A binding site that mixes oily side chains with acids and bases poses a chemical problem: an antibody has to cover the nonpolar patches without stranding a charge. Here the site belongs to a putative transcriptional regulator from Owenweeksia hongkongensis, and the binder is an antibody Fv. The structures and outcomes that follow are all predictions, with no binding measurements behind them.

Target sequence: MVRTGKIKALREQNEMTQEVLADFLNVSQPTYARMESGRQKLRVEQLFLLAHVFRVKPIELIDLSNVL

Starting Fv: VH: EVQLQQSGAELVRAGSSVKMSCKASGYTYRIYEMNWVKQRPGQGLEWIGYIYNYYGKTKYNEKFKGKTTLTVDKSSSTAYMQLRSLTSEDSAVYFCARYIIENNIVLGFYWGQGTTLTVSS VL: DIQMTQTTSSLSASLGDRVTISCRASQDIEGDLNWYQQKPDGTVSLLIYYASNLYSGVPSRFSGSGSGTDYSLTISNLEQEDIATYFCQQEDPESVTFGGGTKLEIK

Predicted starting complex, target first:
């Protein structure tokens, strides 16, 4: 499960707009907004690109609590 | 297709400064980081740092803090690296590089052709 | 910083040979390793990304393998154009480090 709240926090900490991250992911800004709110799923490769952009490990963006 | 065109070779005196450029074109993503790498003869590659072209955020390898300044001109898609207080240890080839990103997957670097810096005493 | 070590600094082989170049990380890098080729004219290009994936346009005689701390680049059926120096690279979120390079010469 993707930690969309963490993604939002990282975007704001890096002083990035949703339009900036939409550009990184090559999607529209409305599409990015739906992803960040949890109303649209991120693909795995999109998650890894966000991790690169934020300089965090991909695991920090994933909630593994359901696996246990 | 991505192209990185670096400025020409430089011959400069010790103690001076130099500024070299890297012009980017042909990229799919409007926002990207520009990385810089140093290669001395007979030595490996050293990562210097990066700068994001859009908002100017930088990260430097600690070894190069104080030696280098990275800047960008967004309007010309050109990144710059300035080296100061030059010594013979700064004689090297300097590459600019940016990540290849395909379908949101970060691959590896695409490299410019390099700029040769020779520092004379 | 993660240290990348290529213990073989130069290597000599014959045309048609199979050559393996090693790269070791100071800690587990989970396959976040790239290989680059630097031709004698100084041109650097990507060969392998994420340890084992062949970059588009790279001849299939190149392959990468490894996991954890130990990685290898293999060149099968060595050709004249493969005269180059080969570098491994890792990317930690905070830094980039390279191996010292392995210069390949053809006898």

Numbering runs sequentially along each chain. Binder residues carry a VH or VL label, and unlabelled residues are the target's. The starting Fv, which has no reliably modelled binding position, is the current lead until a trial improves on it.

The first trial pairs VH Y29L in CDR-H1 with VH Y50K in CDR-H2, and in the model it appears to compromise binding. Aromatic rings give way to a branched hydrocarbon and a positive charge, but neither design docks convincingly, so contacts cannot explain the loss.

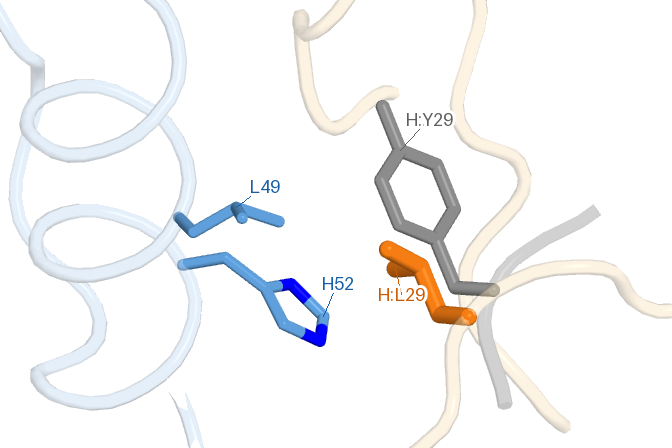
VH Y29L with target Leu49 and His52, the old binder laid onto the new pose; in close-ups the old side chain is gray, the new one orange and the target blue. The close-ups each come from a single predicted structure, whose polar contacts are dashed; the text counts only contacts that most of the models share.

Compared with the current lead, the binder carrying VH Y29F and VH Y55N shows about the same predicted affinity. Removing a hydroxyl in CDR-H1 and swapping a ring for an amide in CDR-H2 leaves the docking just as uncertain.

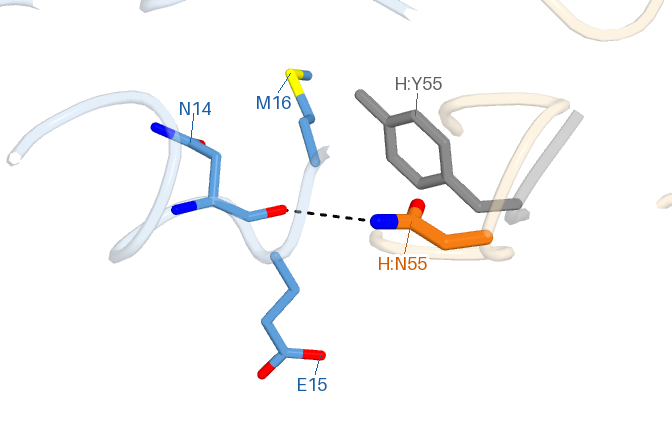
VH Y55N with target Asn14, Glu15 and Met16.

My reading of the prediction is that VH Y29S with VH Y55N strengthens binding. A defined interface emerges, with VH Ser29 hydrogen bonding to Asp23 and VH Asn55 to the backbone of Asn14. Only VH position 29 differs from the previous trial, so serine outperforms phenylalanine here, perhaps because its small hydroxyl suits the nearby acid. Both substitutions enter the current lead.

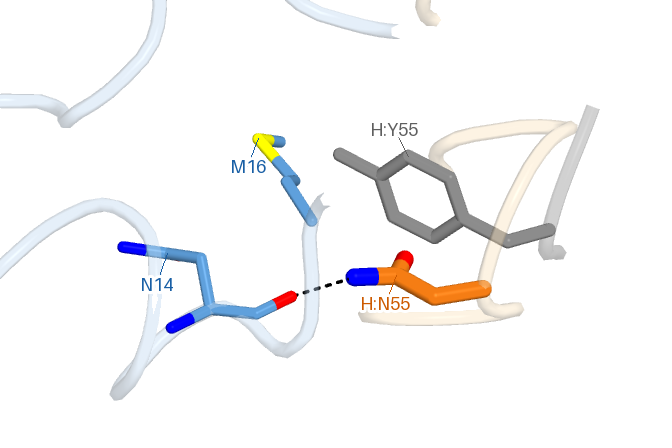
VH Y55N with target Asn14 and Met16.

Next come VH Y54H and VH N104G, and predicted binding worsens. VH Tyr54 had rested on Val20, while VH Asn104 in CDR-H3 bonded to the Leu25 backbone and lay against Leu25, Glu45, Gln46 and Leu49. The variant no longer docks reliably, plausibly because glycine leaves that surface empty, though the more polar histidine may share the blame.

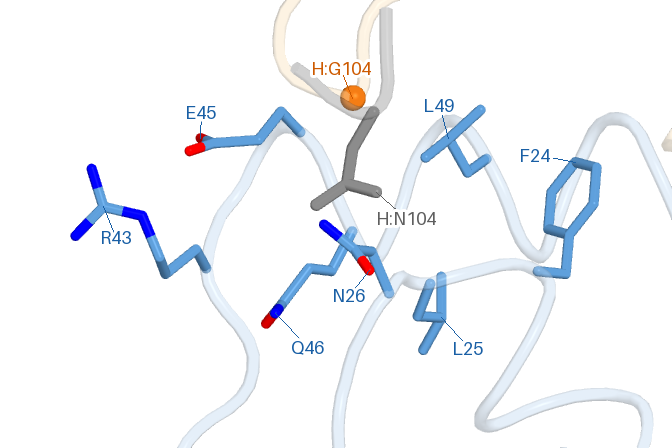
VH N104G with target Phe24, Leu25, Asn26, Arg43, Glu45, Gln46 and Leu49.

With VH I31V and VH I105N, the variant's computed affinity seems about the same as the current lead's. The smaller valine still covers Val20, Asp23 and Phe24, and adds a backbone hydrogen bond to Asp23. VH position 105 only grazes Glu45 either way, and VH Val106 picks up Leu49. Neither substitution is kept.

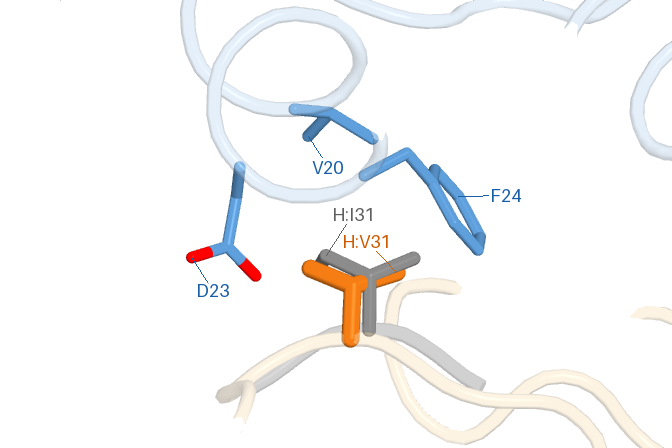
VH I31V with target Val20, Asp23 and Phe24.

In the model, VH Y99K with VH N104W appears to compromise binding. VH Tyr99 had leaned on His52 and VH Asn104 on the patch around Leu49, but the fit now becomes uncertain. With both glycine and tryptophan appearing in weaker designs, VH position 104 may prefer a medium-sized side chain, although neither is tested alone.

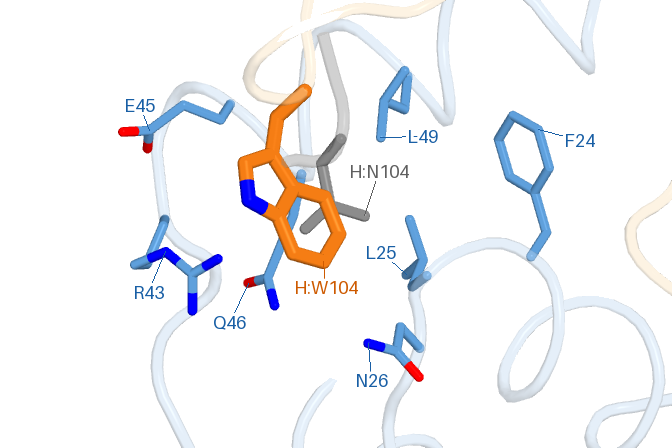
VH N104W with target Phe24, Leu25, Asn26, Arg43, Glu45, Gln46 and Leu49.

The binder carrying VH S29Y and VL P93L shows essentially no change in predicted affinity. The restored tyrosine trades the Asp23 hydrogen bond for contact with Phe24, so serine is not indispensable. In CDR-L3, leucine keeps proline's contacts with Arg55 and Val56 and reaches Lys57, while Met16 passes from VH Tyr52 to VH Tyr54. The current lead stands.

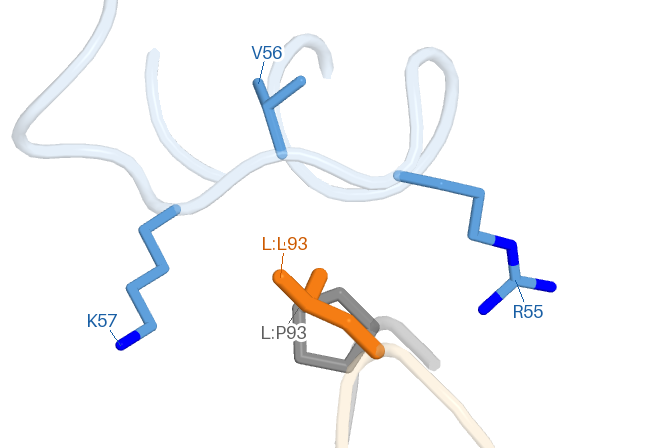
VL P93L with target Arg55, Val56 and Lys57.

As I read the prediction, VH E33I with VL E91D strengthens binding greatly. VH Glu33 had formed a salt bridge with Arg55, while VL Glu91 had no lasting contact. Now the isoleucine lies against that arginine and the shorter VL Asp91 supplies the bridge. This division of labour probably suits a side chain with a hydrocarbon stem and a charged tip.

Nonpolar contacts also spread: VH Ile31 gains Met16, VH Tyr52 gains Val53 and VH Ile101 gains Phe24. VH Ser29 and VH Asn104 give up their hydrogen bonds, and VH Ile31 leaves Asp23. This design becomes the current lead.

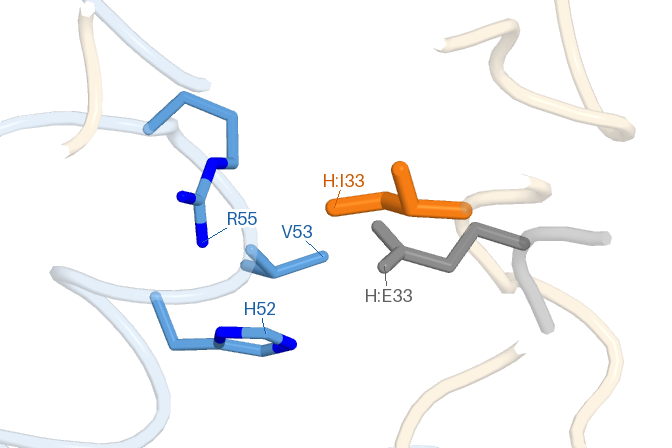
VH E33I with target His52, Val53 and Arg55.

The next substitutions are VH I33E and VL D32N, and predicted binding worsens sharply. The glutamate reclaims Arg55, VL Asp91 loses its bridge, and the contacts of VH Tyr52 with Val53 and VH Arg30 with Asp23 disappear. VL position 32, in CDR-L1, has no steady contact in either form, so the glutamate is the likelier cause. Where the acid sits seems to matter.

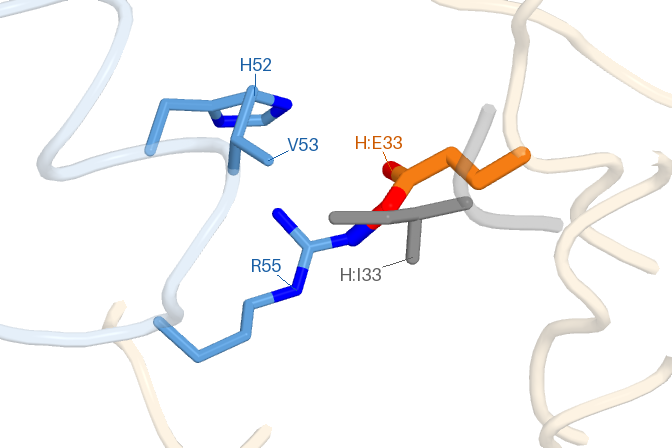
VH I33E with target His52, Val53 and Arg55.

For VH R30D with VH Y99N, computed affinity comes out far below the current lead's. VH Arg30 had bridged to Glu19 and touched Asp23, whereas aspartate puts a negative charge beside Asp23, where repulsion is likely. VH Asn99 still meets His52 but lacks the tyrosine's hydrogen bond to Arg55.

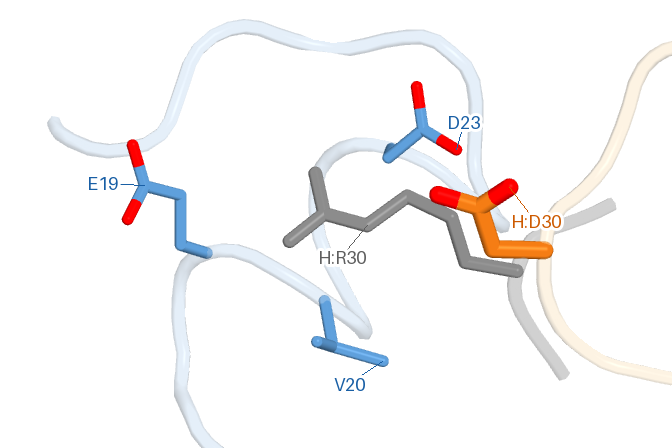
VH R30D with target Glu19, Val20 and Asp23.

In the model, VH N55R with VL D92L appears to compromise binding severely. VH Asn55 had bonded to the Asn14 backbone and VL Asp92 had paired with Lys57. Arginine is much longer than asparagine, and leucine cannot form a salt bridge. Either could explain why the variant finds no dependable position.

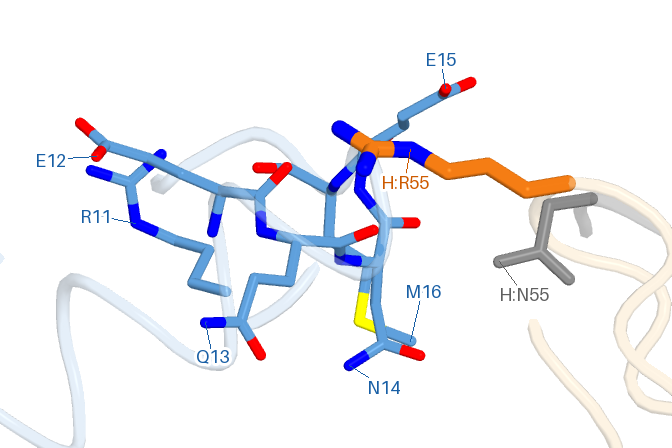
VH N55R with target Asn14 and its neighbours from Arg11 to Met16, the variant laid onto the earlier design's pose.

Against the current lead, the binder carrying VH R30K and VH Y99S shows a gain in predicted affinity. VH Lys30 gives up the Glu19 bridge but stays against Asp23, adding a backbone hydrogen bond to it. VH Ser99 merely brushes His52 and loses the bond to Arg55. These contacts do not readily explain the gain, but they suggest the tyrosine is dispensable and that VH Asp30 drove the earlier loss. Both substitutions are carried forward.

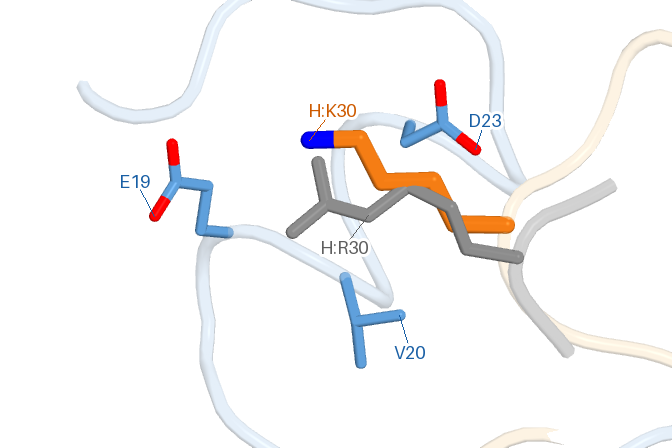
VH R30K with target Glu19, Val20 and Asp23.

I take the prediction to mean that VH Y52G with VL P93I weakens binding. VH Tyr52 had covered Met16 and Val53 and bonded to the Val53 backbone, and glycine does none of this. VH Tyr54 moves onto Met16 and VH Asn55 gains a bond to Asn14, but VH Lys57 releases Asn14 and VH Lys30 releases Asp23. Since VL Ile93 preserves proline's contacts, the missing ring is the stronger suspect.

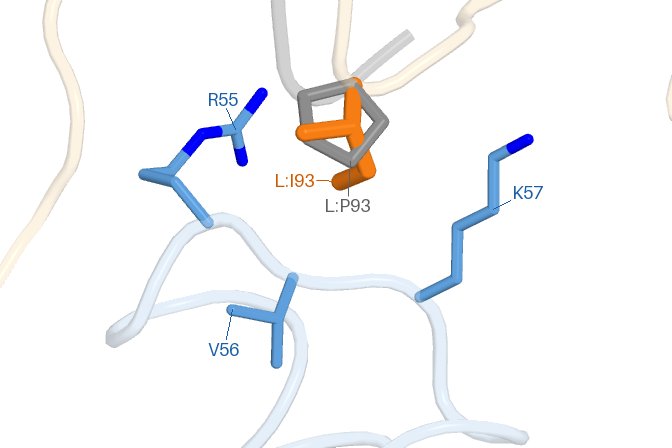
VL P93I with target Arg55, Val56 and Lys57.

Then come VH I33F and VH V106A, and predicted binding worsens markedly. VH Ile33 had sat against Arg55 and VH Val106 against His52, but the variant cannot be placed with confidence. Phenylalanine may be too bulky, or alanine too small to reach.

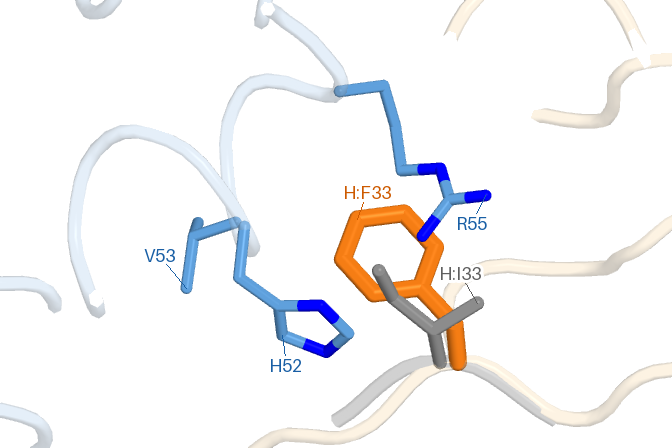
VH I33F with target His52, Val53 and Arg55.

With VH V106Q and VL D91W, computed affinity seems far lower than the current lead's. A polar amide replaces the valine on His52, and a large neutral ring replaces the acid paired with Arg55. Docking again becomes unreliable, and the pairing prevents blaming either substitution alone.

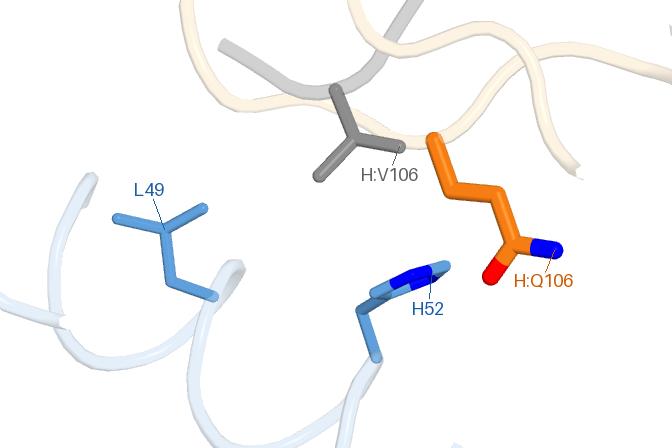
VH V106Q with target Leu49 and His52.

In the model, VH I101W with VH V106W appears to compromise binding heavily. VH Trp101 keeps the isoleucine's contact with Leu49 but exchanges Phe24 for His52 and Val53, while VH Trp106 stays on His52. VH Ile31 loses Met16 and Val53, and VH Lys30 loses its bond to Asp23. The extra bulk in CDR-H3 probably displaces CDR-H1.

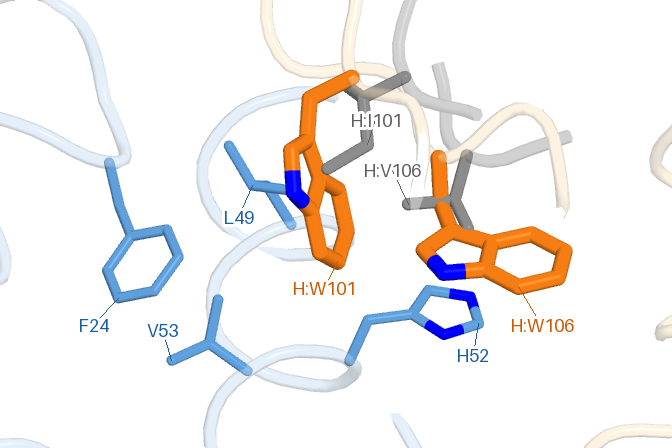
VH I101W and VH V106W with target Phe24, Leu49, His52 and Val53.

The best design overall carries VH Y29S, R30K, E33I, Y55N and Y99S, plus VL E91D. It has a confidently modelled interface and is predicted to bind far better than the start.

Final Fv: VH: EVQLQQSGAELVRAGSSVKMSCKASGYTSKIYIMNWVKQRPGQGLEWIGYIYNYNGKTKYNEKFKGKTTLTVDKSSSTAYMQLRSLTSEDSAVYFCARSIIENNIVLGFYWGQGTTLTVSS VL: DIQMTQTTSSLSASLGDRVTISCRASQDIEGDLNWYQQKPDGTVSLLIYYASNLYSGVPSRFSGSGSGTDYSLTISNLEQEDIATYFCQQDDPESVTFGGGTKLEIK

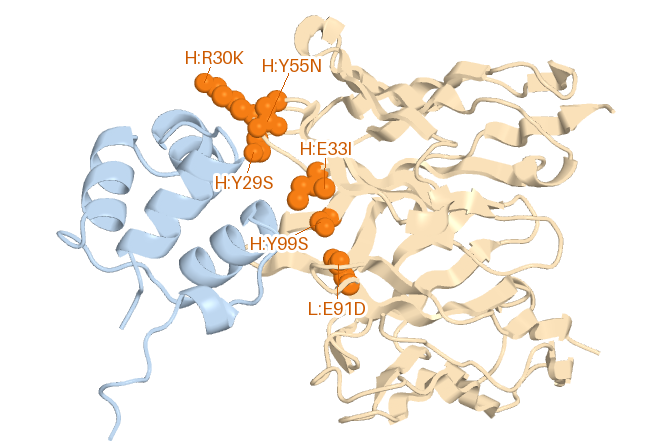
The final complex, with the target pale blue, the binder pale orange and side chains that differ from the start as orange spheres.

The predictions favor a closely fitted nonpolar cover for the target's helices. VH Ile31 and VH Ile101 handle Met16, Val20, Phe24, Leu49 and Val53, with aromatic support from VH Tyr52 and VH Tyr54, while VH Val106 meets His52. At Arg55, they favor VH Ile33 and VH Tyr50 alongside the side chain, an aspartate at VL 91 for its charge, and VL Asp92 and VL Pro93 on the same loop. Elsewhere they favor lysine at VH 30 near Asp23, polar partners for Asn14 at VH 55 and VH 57, and asparagine at VH 104 against Glu45 and Leu49.

Because every trial pairs substitutions, the cautions are inferences: avoid acids at VH 30 and VH 33, glycine at VH 52 or VH 104, loss of the CDR-L3 aspartates, and large rings in place of the compact side chains at VH 33, 101, 104 and 106.